Engineer: The target is a PAS domain-containing protein from Algibacter: MKTKQGPLKSWDIYAMYLSNQSKSFRINEDIKTLSIFKDKYNWNFNISSTLHDIEFDAIVLTSANREIAWVNRGFTKMTGYPIKLAIGKKPSFLQGEQTSKASLGRIRKRLKDGSPFTEYILNYKKNGSLYKCELNIYPIKNYENTITHFIAFEKELKYI
The starting antibody Fv, with each chain numbered sequentially, is: VH: QVHLEESGGGLVKPGGSLRLSCVASGFTFSDYGMSWIRQAPGKGLEWLSYISRRGKYISNADSMKGRFTISRDNARSSLYLQVHSLRVEDTAVYYCARGTPNNINYFAQLDHWGQGTLVTVSS VL: QSALTQPPSASGTPGQRVTISCSGSSSNIGKRFVHWYQQLPGTAPKLLIYSNNNRPSGVPDRFSGSRSGTSASLAISGLRSEDEADYYCAAEDDSLDVAVFGTGTKVTVL

Predicted starting complex, target first:
């Protein structure tokens, strides 16, 4: 049970504390799930240090051929799509009429580079709403230096 | 071009404290995770601690046992190591070193090193 | 804290090939890339090999690295007097979420 500190003066601090605890729990849940992939695919990737250091709303993990292998709960919150509908698809299912071909071309080129990168894309939620997404994408290599997955740390931007 | 300069070493008695500093130049400091490594006279390299580029993740070797605290100030392009409760066996050259860029947090790949600062713990 | 095991010394005459072993475990070398550092006398360490077998710019191709199982090896071909230095391997350890250095190898050029 958490101790409250003076009701009116502390409620903003207490609300921040509860929000931070919920965020910490979600990050730890994501670390546990990604660790299962790490053991299965022999990832040379520092999961804990990366997830604690980078800001994100959602995680999308794809195979090397860009099929979604896993998404976190933040993905469903951001996009409105249930996890079952995302698994096995390519992230392109989020695209629509206003998604820039130039942005897609840059992402495709950067995926081939084999280095981490940041890009921006306009995507569509399940309810049809347009949103701007900041993508921080990391290629994940195994201990034989072969790319096995791409992990995208995604943040919904407030303004398009 | 890339330059790391440690300072704050010196002679200190057992039980004392020091704050080591590392000033970076020639690169965007806030894009890199940073480490401290030490080397006792005539001995090998010992990795001590890592701090991620935003400071949100820290990893410490067991040898630090809560006596050493890593921190960074990205506005000043500076890395710090606060050392407390110093013992004779903490006598060493202390190096700062730069990790890999662009949100990758690898602790063992250290592509640039400073020249080190000597800490001598003696009565 | 554990270290990766290296022989304490190695030697050769100019032109010879010298190899340095680095022995670890399944939680470090078995799952992680190995890096190598050269420390010339009186100087700071310098990155020599990264990610098992890659050379940074300016490192001669007579330095090479390899990794197999839980062990790694650094080879110096065509040994030169300026290669007289201490050499350290390093890897991350997944079980401890830390980096570990090898015990170090002093290479002497005879």
């Amino acid at each position: 049970m958490k101790t409250k500190q003076g009701p009116l003066k502390s409620w903003d601090i207490y609300a921040m504390y509860l929000s931070n605890q919920s965020k910490s729990f979600r990050i730890n849940e994501d670390i546990k799930t990604l660790s299962i992939f790490k053991d299965k695919y022999n990832w040379n990737f520092n999961i804990s240090s990366t997830l604690h250091d980078i800001e994100f709303d959602a995680i999308v993990l794809t195979s090397a051929n860009r099929e979604i292998a896993w998404v976190n709960r933040g993905f469903t919150k951001m996009t409105g799509y249930p996890i079952k509908l995302a698994i096995g698809k390519k992230p392109s299912f989020l695209q629509g009429e206003q998604t820039s071909k130039a942005s897609l071309g840059r992402i495709r080129k950067r995926l081939k580079d084999g280095s981490p990168f940041t890009e921006y894309i306009l995507n569509y939620k399940k309810n049809g709403s347009l949103y701007k997404c900041e993508l921080n994408i990391y290629p994940i290599k195994n201990y034989e230096n072969t790319i096995t997955h791409f992990i995208a740390f995604e943040k919904e931007l407030k303004y398009i | 071009q890339v330059h790391l300069e440690e300072s704050g070493g010196g002679l200190v008695k057992p039980g004392g404290s020091l704050r080591l500093s590392c000033v970076a130049s020639g690169f965007t400091f806030s894009d890199y995770g940073m480490s401290w490594i030490r080397q006792a006279p005539g001995k090998g390299l010992e990795w001590l601690s890592y701090i991620s580029r935003r400071g949100k993740y820290i990893s410490n070797a067991d040898s630090m046992k809560g006596r050493f605290t890593i921190s960074r100030d990205n506005a000043r392009s500076s890395l710090y190591l606060q050392v407390h409760s110093l013992r004779v066996e903490d006598t060493a050259v202390y190096y700062c070193a730069r990790g890999t860029p662009n949100n990758i947090n690898y602790f063992a790949q250290l592509d640039h090193w400073g020249q080190g600062t000597l800490v001598t713990v003696s009565s | 804290q554990s270290a990766l095991t290296q022989p304490p010394s190695a030697s050769g005459t100019p032109g010879q090939r010298v190899t340095i072993s680095c022995s670890g475990s399944s939680s470090n070398i078995g799952k992680r890339f190995v890096h190598w550092y050269q420390q010339l006398p009186g100087t700071a360490p310098k990155l020599l090999i990264y990610s098992n077998n890659n050379r940074p710019s300016g490192v001669p191709d007579r330095f090479s690295g390899s990794r197999s199982g839980t062990s790694a090896s650094l080879a110096i071909s065509g040994l030169r007097s300026e290669d007289e230095a201490d050499y350290y391997c390093a890897a991350e350890d997944d079980s401890l979420d830390v980096a570990v250095f090898g015990t170090g190898t002093k290479v002497t050029v005879l």
What does the site look like?

Analyst: It spans helical target residues such as Lys38, Ser49 and Asp53, loop residues such as Asn44, Phe45 and Asn46, and Tyr138 on a strand. The heavy chain (HC) gathers CDR-H2 around Asp53 and Glu55 and lays CDR-H3 against Ser49 and Tyr138. The light chain (LC) meets Lys38, Asn44 and Asn46. All structures and binding effects here are computed, not measured.

Engineer: What happens with HC N105L plus LC K31R/F33Y?

Analyst: Predicted affinity is lower. HC Asn105 hydrogen-bonds to target Asn46 and Ser49, whereas leucine only rests against Phe45, Thr50 and Tyr138. LC Arg31 gains packing on target Tyr143 and LC Tyr33 bonds to Asn145, but LC Arg32 and Glu92 lose their bonds to Asn46. The polar losses may outweigh the gains.

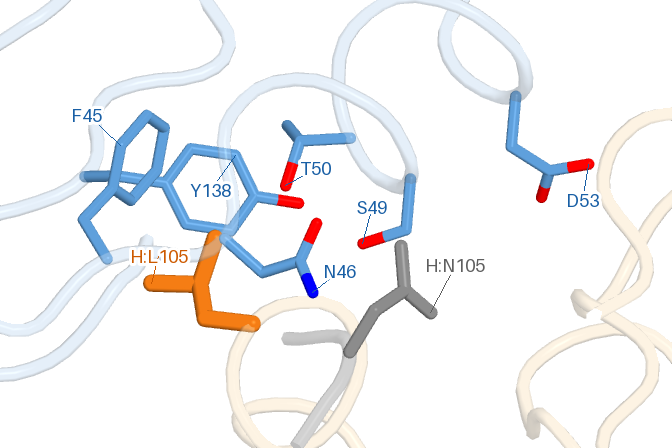
HC N105L is shown near target Asn46, Ser49 and Thr50, with the old side chain gray, the new one orange and target residues blue. These views use one predicted model apiece and draw its polar contacts as dashes; only those that persist from model to model count as bonds in the text.

Engineer: And HC G99K/I104A with LC D97N?

Analyst: This mutant is expected to be a weaker binder. HC Ile104 leans on target Tyr138, which alanine hardly reaches. HC position 99 has no lasting contact either way. LC Asn97 gains a hydrogen bond to target Asn46 while LC Arg32 loses one. The lost hydrophobic packing is a plausible cause.

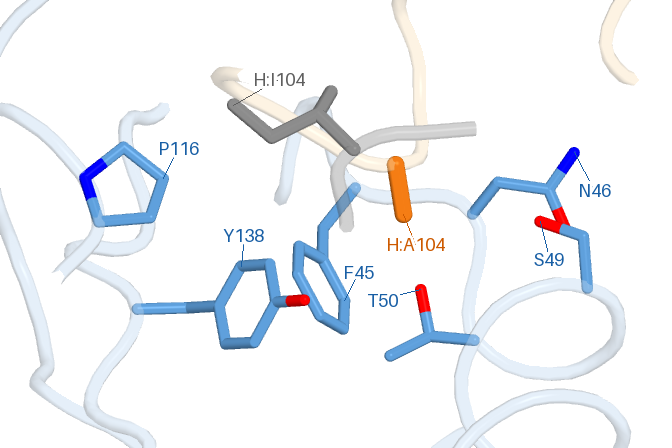
HC I104A is shown with target Phe45, Thr50 and Tyr138.

Engineer: What about HC N105L/F107L with LC F33Y?

Analyst: Predicted affinity is far lower, and no reliable bound structure emerges. In the parent sequence, HC Asn105 and Phe107 both sit against target Ser49, while LC Phe33 touches Asn44 and Asn145. Changing both Ser49 partners may leave CDR-H3 poorly seated.

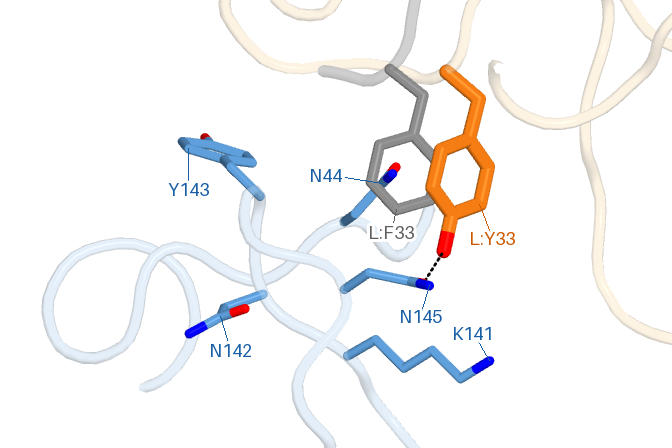
LC F33Y is shown with target Asn44 and Asn145.

Engineer: How does HC Y57A/I104W with LC F33Y fare?

Analyst: It is predicted to be severely damaging, with the placement too uncertain to read new contacts. Alanine removes the HC Tyr57 ring that covers target Ser48, Ser49 and His52, and tryptophan may be too bulky where HC Ile104 meets Tyr138. The share due to LC Tyr33 is unknown.

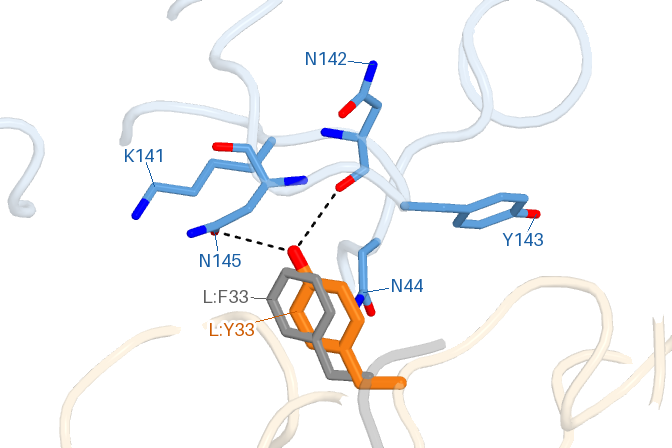
LC F33Y appears beside target Asn44, Tyr143 and Asn145.

Engineer: Suppose the mutations are HC R53G/F107V and LC R32M.

Analyst: They are predicted to impair binding greatly, leaving no trustworthy arrangement. Glycine cannot keep the salt bridge from HC Arg53 to target Asp53, and valine shortens the side chain against Ser49. Methionine removes the positive charge of LC Arg32 near target Lys38, but also the group that bonds to Asn44 and Asn46.

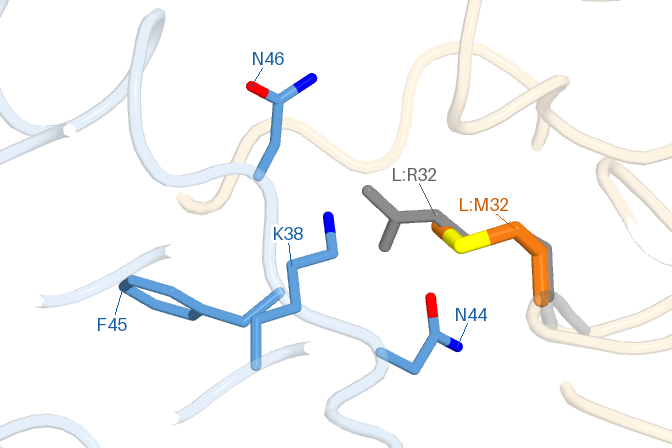
LC R32M is shown with target Lys38, Asn44 and Asn46.

Engineer: What do HC S52H/Y57S and LC D94V do?

Analyst: The mutant is expected to be a much weaker binder, and its position on the target is unresolved. HC Ser52 normally hydrogen-bonds to target Asp53, where histidine may crowd. The HC Tyr57 ring goes too, as does the charge that pairs LC Asp94 with target Lys38. Any of these could matter.

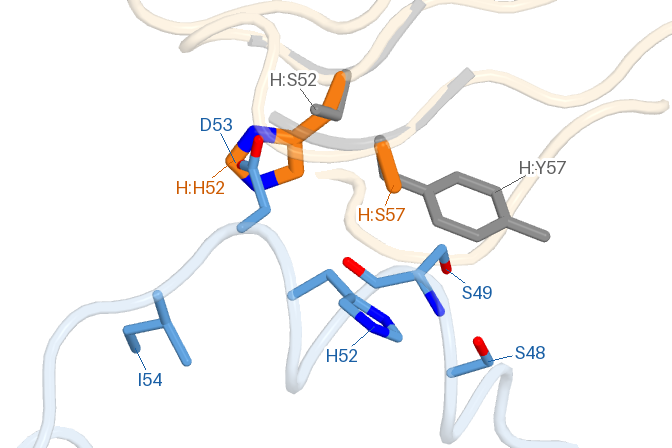
HC Y57S/S52H is overlaid on the parent sequence's pose, with target Ser48, Ser49, His52 and Asp53.

Engineer: And HC Y57F/F107W with LC K31Q?

Analyst: Predicted affinity is lower. HC Phe57 keeps only Ser49 of tyrosine's three target partners, and HC Trp107 packs against Asn46 instead of Ser49. LC Gln31 reaches target Tyr143 and CDR-H3 adds contacts, but CDR-H2 loses several with Asp53, including the salt bridge. That loosening may be the main cost.

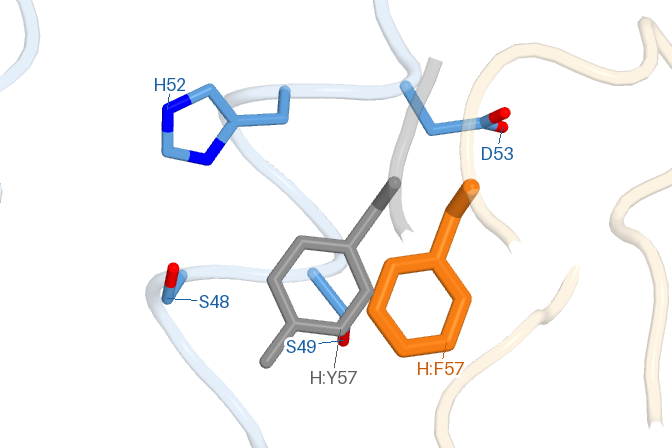
HC Y57F is shown with target Ser48, Ser49 and His52.

Engineer: What about HC N102Y/F107E with LC D94Y?

Analyst: This is predicted to be very damaging, and no dependable complex forms. HC Asn102 only grazes target Pro116 and Tyr138, so it has little to lose, though tyrosine adds bulk. Swapping the HC Phe107 ring for a charge and removing the LC Asp94 salt bridge to target Lys38 are likelier causes.

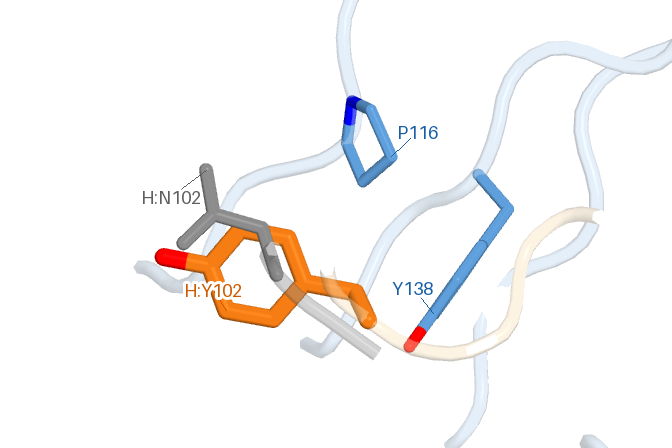
HC N102Y is shown with target Pro116 and Tyr138.

Engineer: How about HC G99K/N103L with LC K31R?

Analyst: Predicted affinity is higher, so this becomes the parent sequence. HC Asn103 merely brushes target Thr50, but leucine settles against Ile54 and Tyr138, a natural match for those nonpolar surfaces. LC Arg31 lies on target Tyr143, which lysine scarcely reaches, and HC Arg53 gains contacts with Asp53. HC Lys99 makes no stable contact, and LC Arg32 loses its Asn46 bond. G99K and K31R also occur in mutants predicted to be weaker, which points toward the leucine without isolating it.

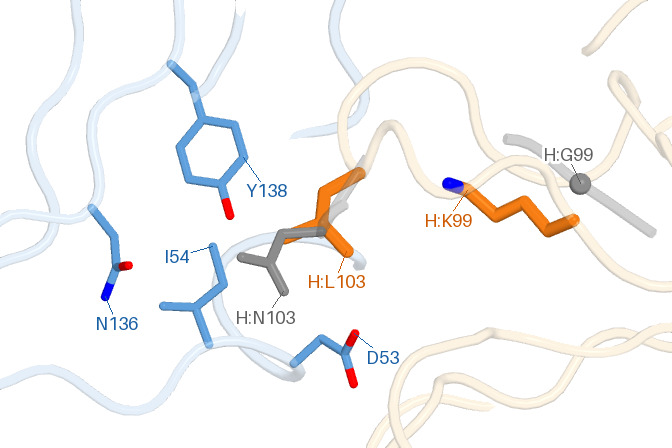
HC N103L/G99K is shown with target Asp53, Ile54 and Tyr138.

Engineer: From there, what do HC S52N and LC G30T/R32K do?

Analyst: They are predicted to impair binding sharply. HC Asn52 keeps the bond to target Asp53 and adds one to the His52 backbone, while LC Thr30 loses only a faint touch on Tyr143. LC Lys32 stays near the like-charged target Lys38 but gives up arginine's bond and packing with Asn44. This suggests that arginine's flat, hydrogen-bonding head matters more than its charge.

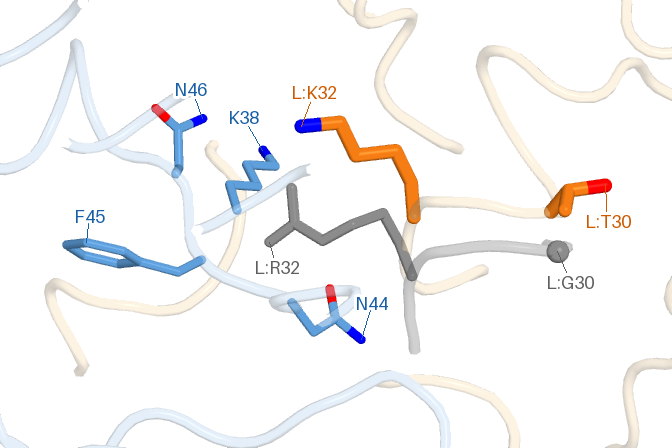
LC R32K/G30T is shown with target Lys38, Asn44 and Asn46.

Engineer: And HC I104V/Y106L with LC D97S?

Analyst: A weaker binder is expected. HC Ile104 packs against target Phe45 and Tyr138 in this parent sequence, but the shorter valine meets Asn44 instead. LC Ser97 loses aspartate's hydrogen bond to target Asn46. HC Leu106 fits more closely against Asn46 and Ser49 than tyrosine does, apparently without compensating.

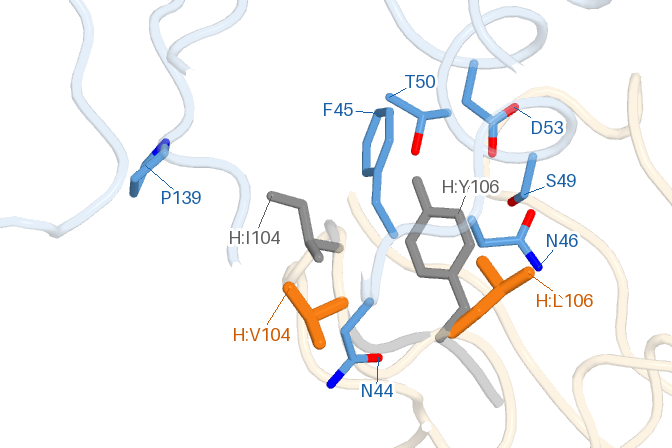
HC I104V/Y106L is shown with target Asn44, Phe45, Asn46 and Ser49.

Engineer: What happens with HC L103Y/F107R and LC D97E?

Analyst: Predicted affinity drops. HC Tyr103 keeps target Tyr138, adds Pro116 and bonds to the Pro139 backbone, but leaves Ile54. HC position 107 has only marginal contact before and after. The longer LC Glu97 loses the bond to target Asn46, which may contribute, though the contacts do not fully explain the result.

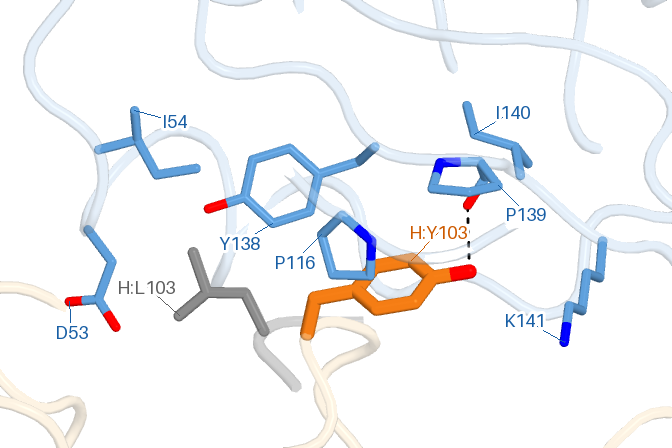
HC L103Y is shown with target Ile54, Pro116, Tyr138 and Pro139.

Engineer: What about HC I104S with LC R31I/R32N?

Analyst: Predicted affinity is much lower, with no credible binding mode. Small, polar serine is probably a poor substitute for HC Ile104 against target Phe45 and Tyr138. The mutant also replaces the LC arginines that engage target Tyr143 and Asn44, so the cause cannot be assigned.

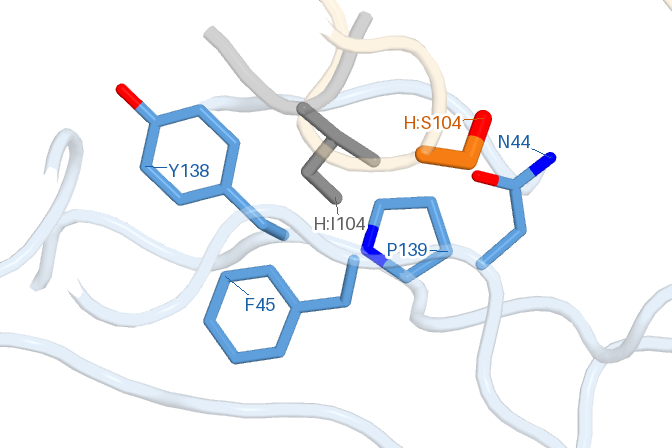
HC I104S is shown with target Phe45 and Tyr138.

Engineer: And HC N102L with LC F33Y/D97N?

Analyst: This is predicted to be advantageous and becomes the parent sequence. LC Tyr33 keeps phenylalanine's packing on target Asn44, and its hydroxyl adds a bond to Asn145. LC Asn97 preserves the Asn46 bond without a charge, while HC Leu102 just skims target Pro116, where asparagine has no lasting contact. The new bond may help, but F33Y and D97N also appear in mutants predicted to be weaker, so their companions seem to matter.

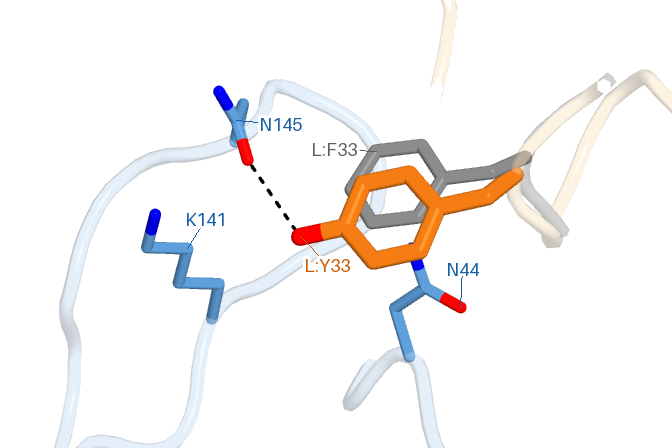
LC F33Y is shown with target Asn44, Lys141 and Asn145.

Engineer: Which design comes out best overall?

Analyst: That one, carrying HC G99K/N102L/N103L and LC K31R/F33Y/D97N. It is expected to be a much stronger binder than the start, with moderate confidence in its modelled interface.
Its sequence is: VH: QVHLEESGGGLVKPGGSLRLSCVASGFTFSDYGMSWIRQAPGKGLEWLSYISRRGKYISNADSMKGRFTISRDNARSSLYLQVHSLRVEDTAVYYCARKTPLLINYFAQLDHWGQGTLVTVSS VL: QSALTQPPSASGTPGQRVTISCSGSSSNIGRRYVHWYQQLPGTAPKLLIYSNNNRPSGVPDRFSGSRSGTSASLAISGLRSEDEADYYCAAEDDSLNVAVFGTGTKVTVL

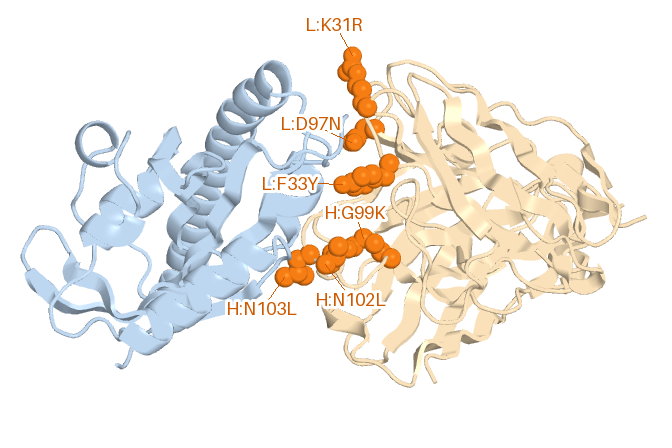
The final complex shows the target in pale blue, the binder in pale orange and side chains that differ from the start as orange spheres.

Engineer: So what does this target want from a binder?

Analyst: The predictions favor aliphatic side chains against its aromatic patch: HC Leu103 on Tyr138, and HC Ile104 on Phe45 and Tyr138. They favor HC Ser52, Arg53 and Arg54 around target Asp53 and Glu55, with HC Tyr57 and Asn105 at Ser49. On the LC, they favor Arg31 against target Tyr143, Arg32 at Asn44, Tyr33 bonding to Asn145, acidic Asp94 opposite Lys38, and asparagine or aspartate at 97 for Asn46.

They argue against shrinking or enlarging HC Ile104, removing the LC Asp94 charge, or replacing HC Tyr57, Asn105, Phe107 or LC Arg32, even conservatively. Because every mutant changes several positions, each of these preferences remains an inference.